# Reading the interface of a minibinder against a barstar domain protein

The target is a barstar (barnase inhibitor) domain-containing protein from Xanthomonadales: MMLISAESLRFDLRGLRMTNTGSALREWTSAAGDTLGVQFVDGPPDLTADLSDLPGLRRFYRERAAADGYGLIECDTLRVAGCAAVRVVLKLPQQPSGLSYLASLVLPFRDFGFLVRVHCVERGTTGMREALVLDHAMASGQVTQSEHGDLLGWARDPYGDTGRSGLLWNLSDARAHDARFPDHALSRARSLLDRVAATLRIDDNVRAAPAFVHRGGKRPWWRRW

The starting binder is a helical minibinder of 89 residues: MSKEAEELLDVIYKIFKIRDIESEEYKELSKEFEVKILKYAEIQAKDPKAKKNILMAGRRFLESDDPLKKEDQLIAVIAFVGQIERANQ

The two are predicted to dock like this:
């Protein structure tokens, strides 16, 4: 019988209230209104790069984010509970204004994968983290203003030149600022995902499953929530 | 912090609370913003380059029809106020 499901992953649920349960998807909500989901995808992952090819993974996620109007903040590889994983952090525009943040762990295997997603929405006054970081960066000379008013050194593609995303990474998106802004949506997204990663337990049949092999799959299951 | 800075920042803060940039309240606050930034720059921006920079950010906010770009420009104005206030100490 099918033994692998969203229930194959367990982690510290402190402060989380379950809002959906099922073999393919489990979801929780925090007191702050943030959401956490674990999605099981029963099929080969559609990643276009091996996990050993970090630059390729970064291009893949940057291009997927840009196609949806999102911004890539982070893409790194790591091991979680002894399994290979990719950590991805995105920022998303909210209508009419403001941002939300999506922090994800992708655990790909040869024939299936898991997607753990934390979604945190900016609330209240937006832009204050950016303004404070920008102020300090200009005072130090790290950011300057051009003759035309452009902020040089402020925003860029996090891993290379993009030029086409409306949501560029900027200095305020750096993890180093999270401790100073613990209630900011980006800080909350990173903190909750870090807790999941640090406390993750994976069933033995999943841990023993064949490792992910890059095949250039076509199904875009990384965007499923 | 100067009185003019407090008045300008108060308007910016009110604008940040409004999600719909097409609303009448947003449009009214944008008109108030223009008045306050011009007053602020005239009184407090002693350095001509600082004055040009903050007014350019303000103009970009007023002229943009992109909510994300508008927010970025307001963020820049806040940063320039901080610099001008420190320079005047």
């Amino acid at each position: 019988m099918m033994l692998i499901s969203a229930e194959s992953l367990r982690f510290d649920l402190r402060g989380l209230r379950m809002t959906n349960t099922g073999s393919a998807l489990r979801e929780w909500t925090s007191a702050a209104g943030d959401t956490l989901g674990v999605q099981f995808v029963d099929g080969p992952p559609d990643l276009t790069a091996d996990l050993s090819d970090l630059p390729g993974l970064r291009r893949f996620y940057r291009e997927r984010a840009a196609a949806d109007g999102y911004g890539l903040i982070e893409c790194d590889t790591l091991r979680v509970a002894g399994c290979a994983a990719v950590r991805v952090v995105l920022k998303l525009p909210q209508q009419p204004s403001g941002l939300s943040y999506l922090a994800s762990l992708v655990l790909p295997f040869r024939d299936f994968g898991f997607l753990v997603r934390v979604h945190c929405v900016e609330r209240g006054t937006t832009g204050m983290r950016e303004a404070l970081v920008l102020d300090h960066a200009m005072a130090s000379g790290q950011v300057t203003q051009s003759e035309h008013g452009d902020l040089l050194g402020w925003a860029r593609d996090p891993y290379g030149d993009t030029g086409r995303s409306g949501l560029l990474w900027n200095l305020s998106d750096a993890r180093a600022h999270d401790a100073r802004f613990p209630d900011h949506a980006l800080s909350r997204a990173r903190s909750l995902l870090d807790r999941v990663a640090a406390t993750l337990r994976i069933d033995d049949n999943v841990r023993a499953a064949p490792a992910f092999v890059h095949r250039g799959g076509k199904r875009p299951w990384w965007r499923r929530w | 912090m100067s009185k003019e800075a407090e008045e300008l920042l108060d308007v910016i803060y009110k604008i940040f609370k409004i999600r719909d940039i097409e609303s009448e309240e947003y449009k009214e606050l944008s008109k108030e913003f223009e008045v306050k930034i011009l007053k602020y720059a005239e009184i407090q921006a002693k350095d001509p380059k600082a004055k040009k920079n903050i007014l350019m950010a303000g103009r970009r906010f007023l002229e943009s029809d992109d909510p994300l770009k508008k927010e970025d420009q307001l963020i820049a104005v806040i940063a320039f106020v901080g610099q001008i206030e420190r320079a005047n100490q």

The site centers on a target helix bearing Glu130, Ala131, Leu134, Asp135 and Met138, against which the binder lays its fourth helix. The binder's first helix and the loop after it meet the target loops around Thr126 and Pro96, while its third helix reaches the target stretch from Gln145 to Asp150.

All structures and binding effects described here are computed, not measured. Each mutant is compared with the parent sequence, meaning the best design up to that point.

## Glutamine 83 to isoleucine

Gln83, in the binder's fourth helix, only grazes the target's Asp135 and Met138. Is the binder predicted to be worse than the parent sequence after changing glutamine 83 to isoleucine?

Yes, it is predicted to bind worse, so Gln83 stays. The mutant cannot be placed reliably on the target, but a branched, nonpolar side chain may be a poor neighbor for the charged Asp135.

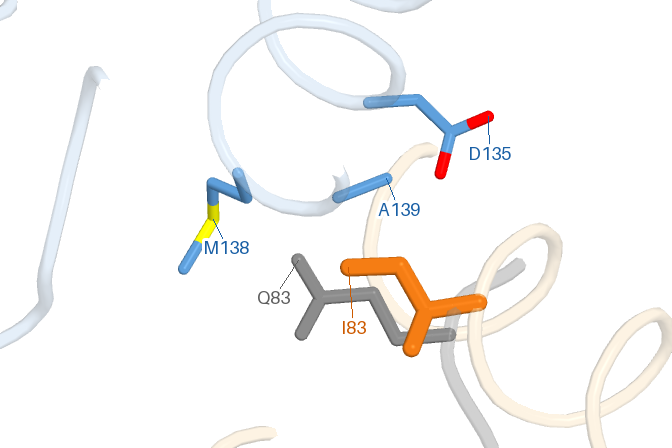
Glutamine 83 (gray) to isoleucine (orange), with the target's Asp135, Met138 and Ala139 in blue. These views use one predicted model apiece and draw its polar contacts as dashes; the discussion ignores those that don't recur across predictions.

## Arginine 86 to histidine

Near the end of the same helix, Arg86 forms a salt bridge with the target's Asp135. Is the arginine 86 to histidine mutant expected to be worse at binding than the parent sequence?

Yes, predicted binding is worse, and arginine is kept. The new contacts are uncertain, though histidine, being shorter and mostly uncharged, probably cannot maintain the salt bridge.

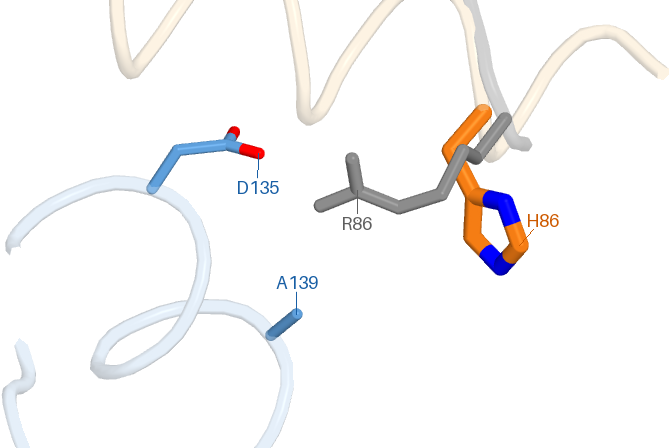
Arginine 86 to histidine, beside the target's Asp135 and Ala139.

## Alanine 79 to glutamine

Ala79, midway along the binder's fourth helix, rests against the target's Leu134 and Asp135. Does changing alanine 79 to glutamine improve predicted binding?

No, it makes predicted binding far worse, and no dependable bound arrangement emerges. Alanine lets helices approach closely, so the longer glutamine likely has no room. Ala79 remains.

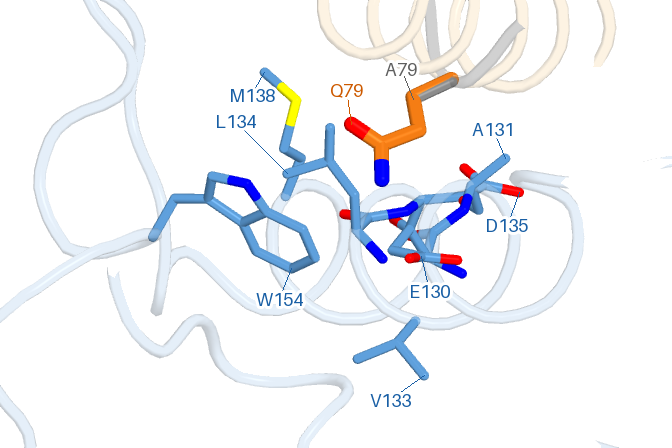
Alanine 79 to glutamine, overlaid on the parent's pose near the target's Ala131, Leu134, Asp135 and Met138.

## Isoleucine 75 to asparagine

One turn earlier, the binder's Ile75 lies against the target's Glu130. Should the mutation of isoleucine 75 to asparagine be avoided?

Yes, computed binding drops sharply, and the mutation is set aside. There is no trustworthy structure to inspect, but burying a polar amide between helices is costly unless it finds hydrogen-bond partners, which may be the trouble here.

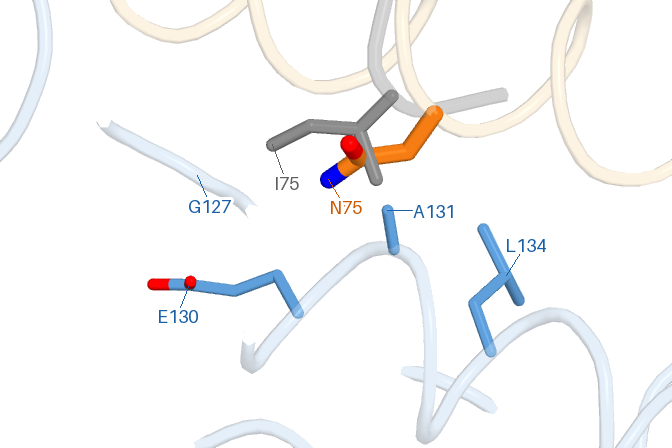
Isoleucine 75 to asparagine, among the target's Gly127, Glu130, Ala131 and Leu134.

## Alanine 79 to isoleucine

The binder's Ala79 offers a methyl group to the target's Leu134 and Asp135. Is changing alanine 79 to isoleucine expected to increase affinity?

No; a large decrease is expected, and the binder's placement becomes uncertain. Since a polar and a nonpolar replacement both fare badly, size is the likely problem. Alanine stays.

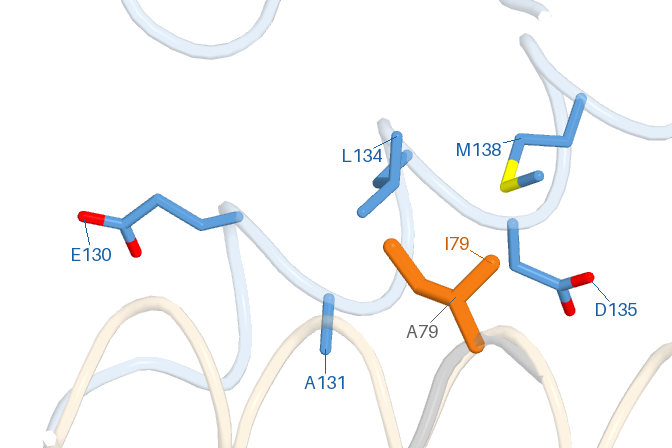
Alanine 79 to isoleucine, overlaid on the parent's pose near the target's Ala131, Leu134 and Asp135.

## Phenylalanine 80 to glutamine

Phe80, also in the binder's fourth helix, touches the target's Met138 and Gln145. True or false: relative to the parent sequence, phenylalanine 80 to glutamine is predicted to favor binding.

True, and this mutant becomes the parent sequence. Gln80 keeps the contact with Gln145 but gives up Met138. Elsewhere, the binder's Phe16 gains the target's Met128, its Pro67 and the backbone of its Arg19 engage the target's Ser97, and its Tyr13 leaves the target's Thr125. Removing the bulky ring may let the whole binder settle differently.

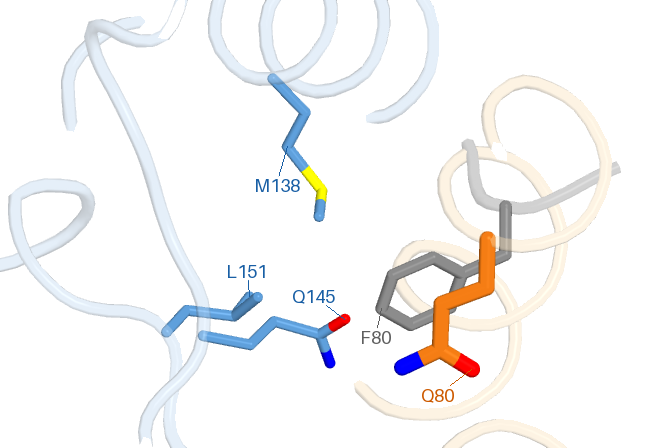
Phenylalanine 80 to glutamine, with the target's Met138, Gln145 and Leu151.

## Lysine 17 to serine

Lys17, in the binder's first helix, just brushes the target's Thr125. Is the binder predicted to be worse after changing lysine 17 to serine?

Yes, it binds worse in the model, so lysine is retained. Ser17 makes no lasting contact. The binder's Phe16 gains the target's Thr126, but its Leu68, Glu71 and Ile75 lose packing against the target's Gly98, Thr126 and Leu134, respectively. Lysine's long side chain may help seat the binder despite its light touch.

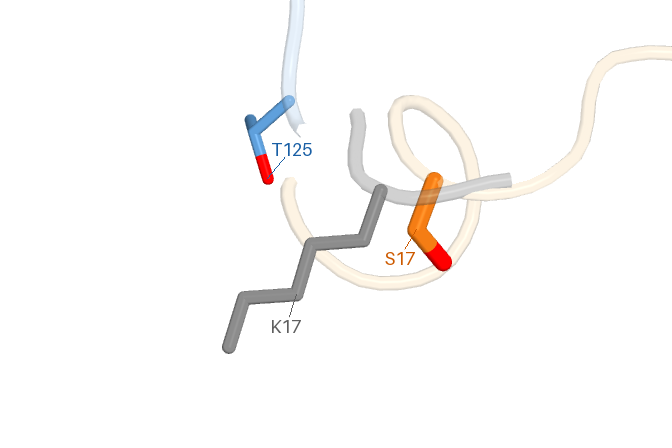
Lysine 17 to serine, next to the target's Thr125.

## Glutamate 71 to serine

Glu71, early in the binder's fourth helix, nestles against the target's Thr126 and Gly127, hydrogen bonding to the former and to the backbone of the latter. It also lies near the target's like-charged Glu122. Is the glutamate 71 to serine mutant expected to be worse at binding?

Yes, far worse in the prediction, and Glu71 stays. Ser71 has no stable partner, the binder's Arg19 loses a hydrogen bond to the target's Ser97 backbone, and its Leu68 leaves the target's Gly98. Glutamate's hydrogen bonds apparently outweigh the repulsion.

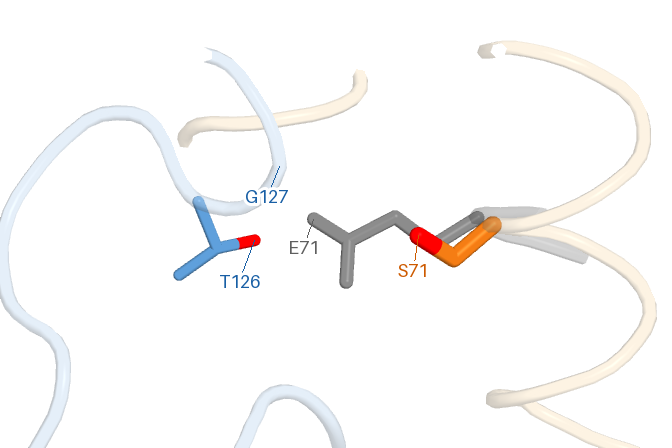
Glutamate 71 to serine, facing the target's Thr126 and Gly127.

## Isoleucine 75 to valine

In the current parent sequence, Ile75 sits among the target's Gly127, Glu130, Ala131 and Leu134. Does changing isoleucine 75 to valine improve predicted binding?

Yes, and valine is carried forward with Gln80. Val75 touches the same residues. The binder's Phe16 shifts from the target's Thr125 to Gly127, and its Glu71 approaches the like-charged target Glu130. These contacts do not readily explain the gain. Given the asparagine result, the spot seems to prefer a compact side chain that is also nonpolar.

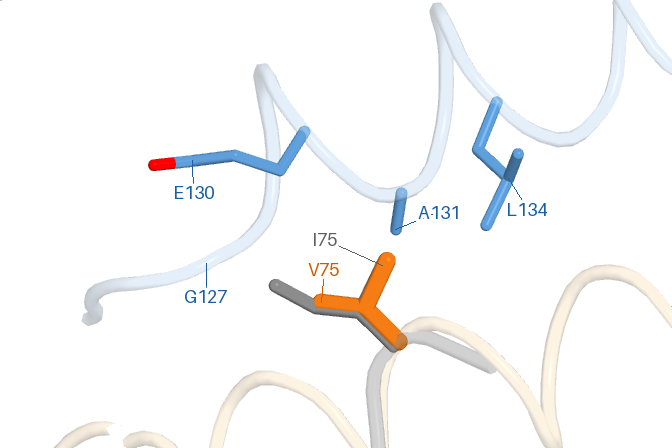
Isoleucine 75 to valine, among the target's Gly127, Glu130, Ala131 and Leu134.

## Arginine 19 to asparagine

Arg19, in the loop after the binder's first helix, leans on the target's Pro96 and hydrogen bonds with its Ser97 and the backbone of its Glu122. Should arginine 19 to asparagine be avoided?

Yes, modelled binding falls steeply, so arginine is kept. The mutant's contacts cannot be read with confidence, but asparagine is probably too short to span both target loops.

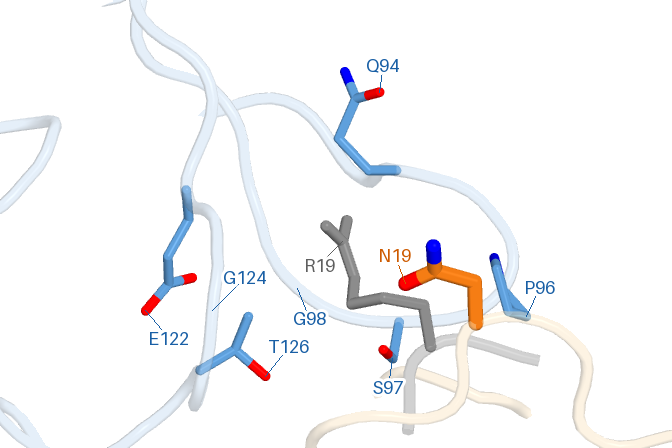
Arginine 19 to asparagine, with target residues including Pro96, Ser97, Glu122 and Gly124.

## Arginine 86 to methionine

The binder's Arg86 now touches the target's Ala139 as well as pairing with its Asp135. Is changing arginine 86 to methionine expected to increase affinity?

No; a large decrease is expected, with no reliable model of the complex. Methionine is long but uncharged, so this result and the histidine one both suggest that the positive charge matters. Arg86 remains.

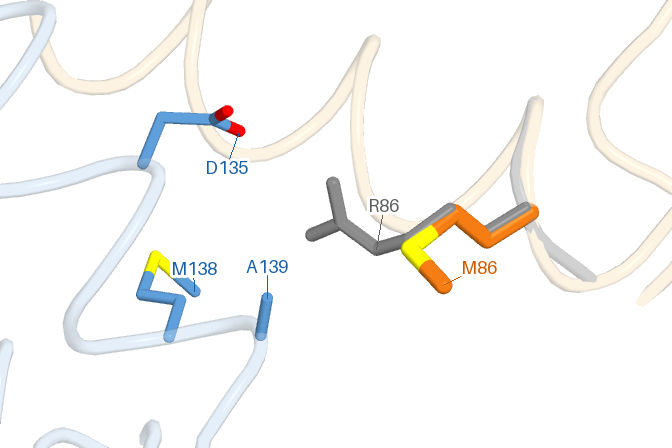
Arginine 86 to methionine, overlaid on the parent's pose beside the target's Asp135, Met138 and Ala139.

## Glutamine 80 to leucine

The binder's Gln80 rests against the target's Gln145. True or false: relative to the parent sequence, glutamine 80 to leucine is predicted to favor binding.

False; predicted binding is about the same, and glutamine stays. Leu80 only skims the target's Met138 and Gln145. Because leucine does about as well as glutamine, the earlier gain probably owes more to losing the ring than to adding an amide.

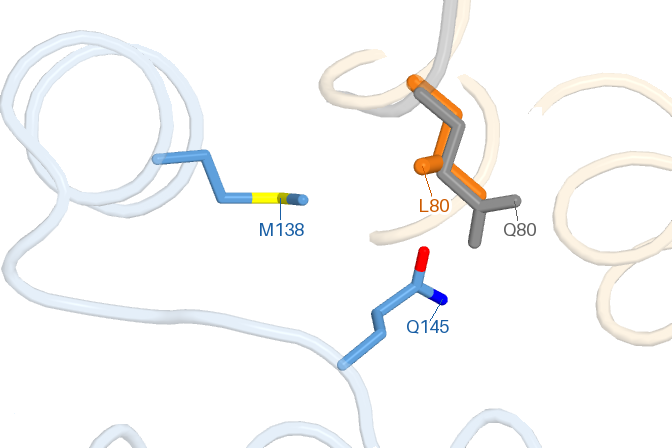
Glutamine 80 to leucine, near the target's Met138 and Gln145.

## Phenylalanine 16 to leucine

Phe16, in the binder's first helix, contacts the target's Gly127 and Met128 and shares a backbone-to-backbone hydrogen bond with its Thr126. Is the binder predicted to be worse after changing phenylalanine 16 to leucine?

No, it is predicted to bind far better, and it becomes the parent sequence. Leu16 lies against the target's Thr125 and Thr126, keeping the backbone bond and adding another from its own backbone to Thr126. The binder's Arg19 trades some hydrogen bonding with the target's Ser97 for the Gly124 backbone, and its Glu71 loses packing against the target's Gly127. The smaller leucine likely fits this loop more snugly.

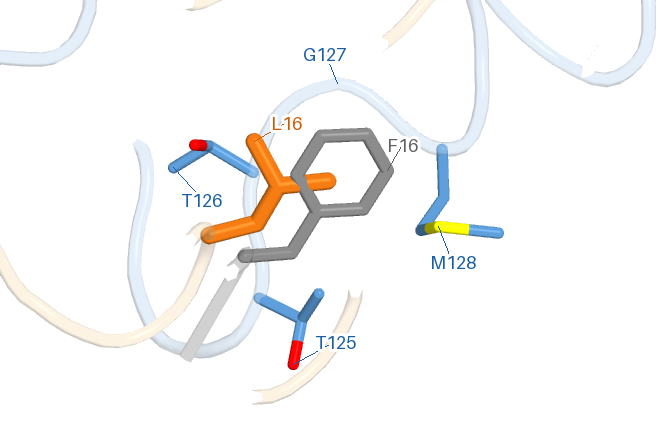
Phenylalanine 16 to leucine, along the target's Thr125, Thr126, Gly127 and Met128.

## Glutamine 83 to asparagine

The binder's Gln83 now sits against the target's Met138. Is the glutamine 83 to asparagine mutant expected to be worse at binding than the parent sequence?

Yes, computed binding is worse, so glutamine is retained. Asn83 still touches Met138, and the binder's Glu71 regains the target's Gly127, so the contacts leave the loss unexplained. With isoleucine also disfavored, both length and polarity may count here.

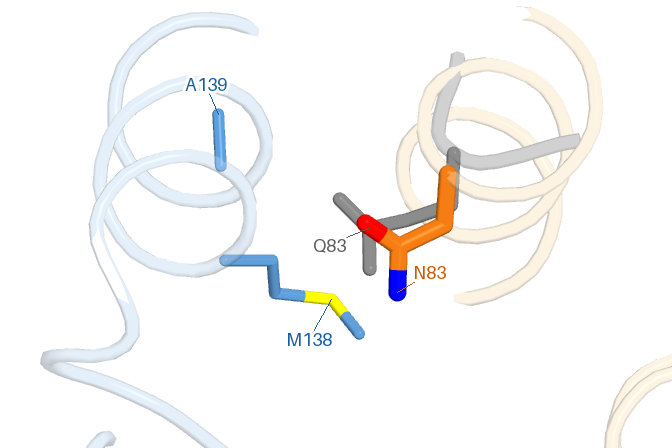
Glutamine 83 to asparagine, beside the target's Met138 and Ala139.

## Leucine 16 to histidine

The binder's Leu16 contacts the target's Thr125 and Thr126, with backbone hydrogen bonds to the latter. Does changing leucine 16 to histidine improve predicted binding?

No, it makes predicted binding far worse and leaves the binder's position in doubt. Histidine brings back a flat ring and adds polarity where a flexible, nonpolar side chain seems to fit best. Leucine stays.

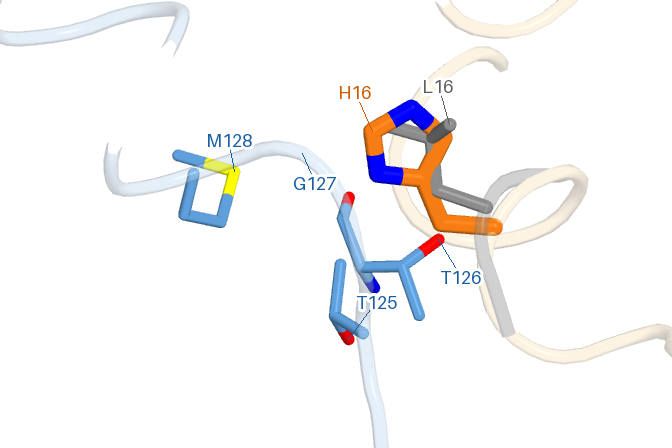
Leucine 16 to histidine, overlaid on the parent's pose along the target's Thr125, Thr126, Gly127 and Met128.

## Isoleucine 78 to valine

Ile78, in the binder's fourth helix, touches the target's Ala131. Should isoleucine 78 to valine be avoided?

Not necessarily; it is predicted to be neutral, and the parent sequence keeps isoleucine. Val78 still reaches Ala131, suggesting that the extra carbon contributes little.

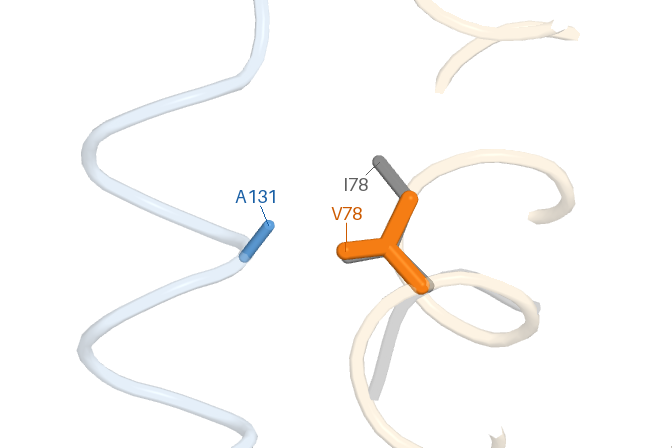
Isoleucine 78 to valine, against the target's Ala131.

## What this target wants from a binder

The best design combines phenylalanine 16 to leucine, isoleucine 75 to valine and phenylalanine 80 to glutamine. It is predicted to bind far better than the start, with a confidently modelled interface.

Its sequence is: MSKEAEELLDVIYKILKIRDIESEEYKELSKEFEVKILKYAEIQAKDPKAKKNILMAGRRFLESDDPLKKEDQLVAVIAQVGQIERANQ

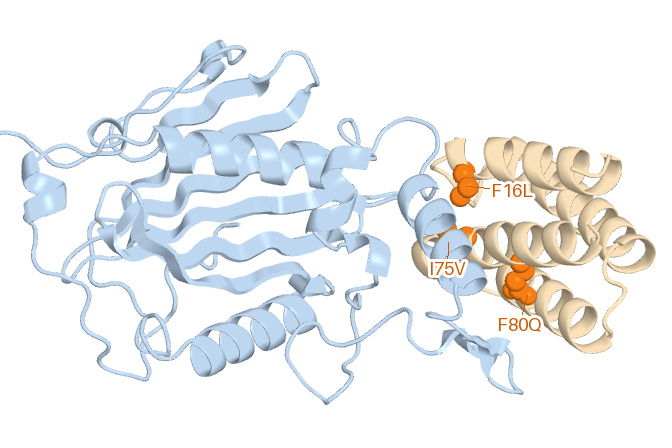
The whole final complex, with the target in pale blue, the binder in pale orange and the side chains that differ from the start as orange spheres.

Against the target helix, the predictions favor compact, nonpolar binder residues: valine at 75 and alanine at 79, with either isoleucine or valine at 78. Farther along, they favor glutamine at 83 beside the target's Met138 and arginine at 86 to pair with its Asp135. Binder position 80 accepts glutamine or leucine.

At the target loops, they favor leucine at binder position 16, lysine at 17, and the long, hydrogen-bonding side chains of Arg19 and Glu71. The binder's Tyr13, Asn53, Met56, Arg60, Pro67 and Leu68 also make contacts, but no mutant tests them.

The predictions argue against rings at binder position 16, phenylalanine at 80, bulk at 79 and a polar amide at 75. They also disfavor shortening the side chains at 17, 19, 71 and 83, or giving up the positive charge at 86.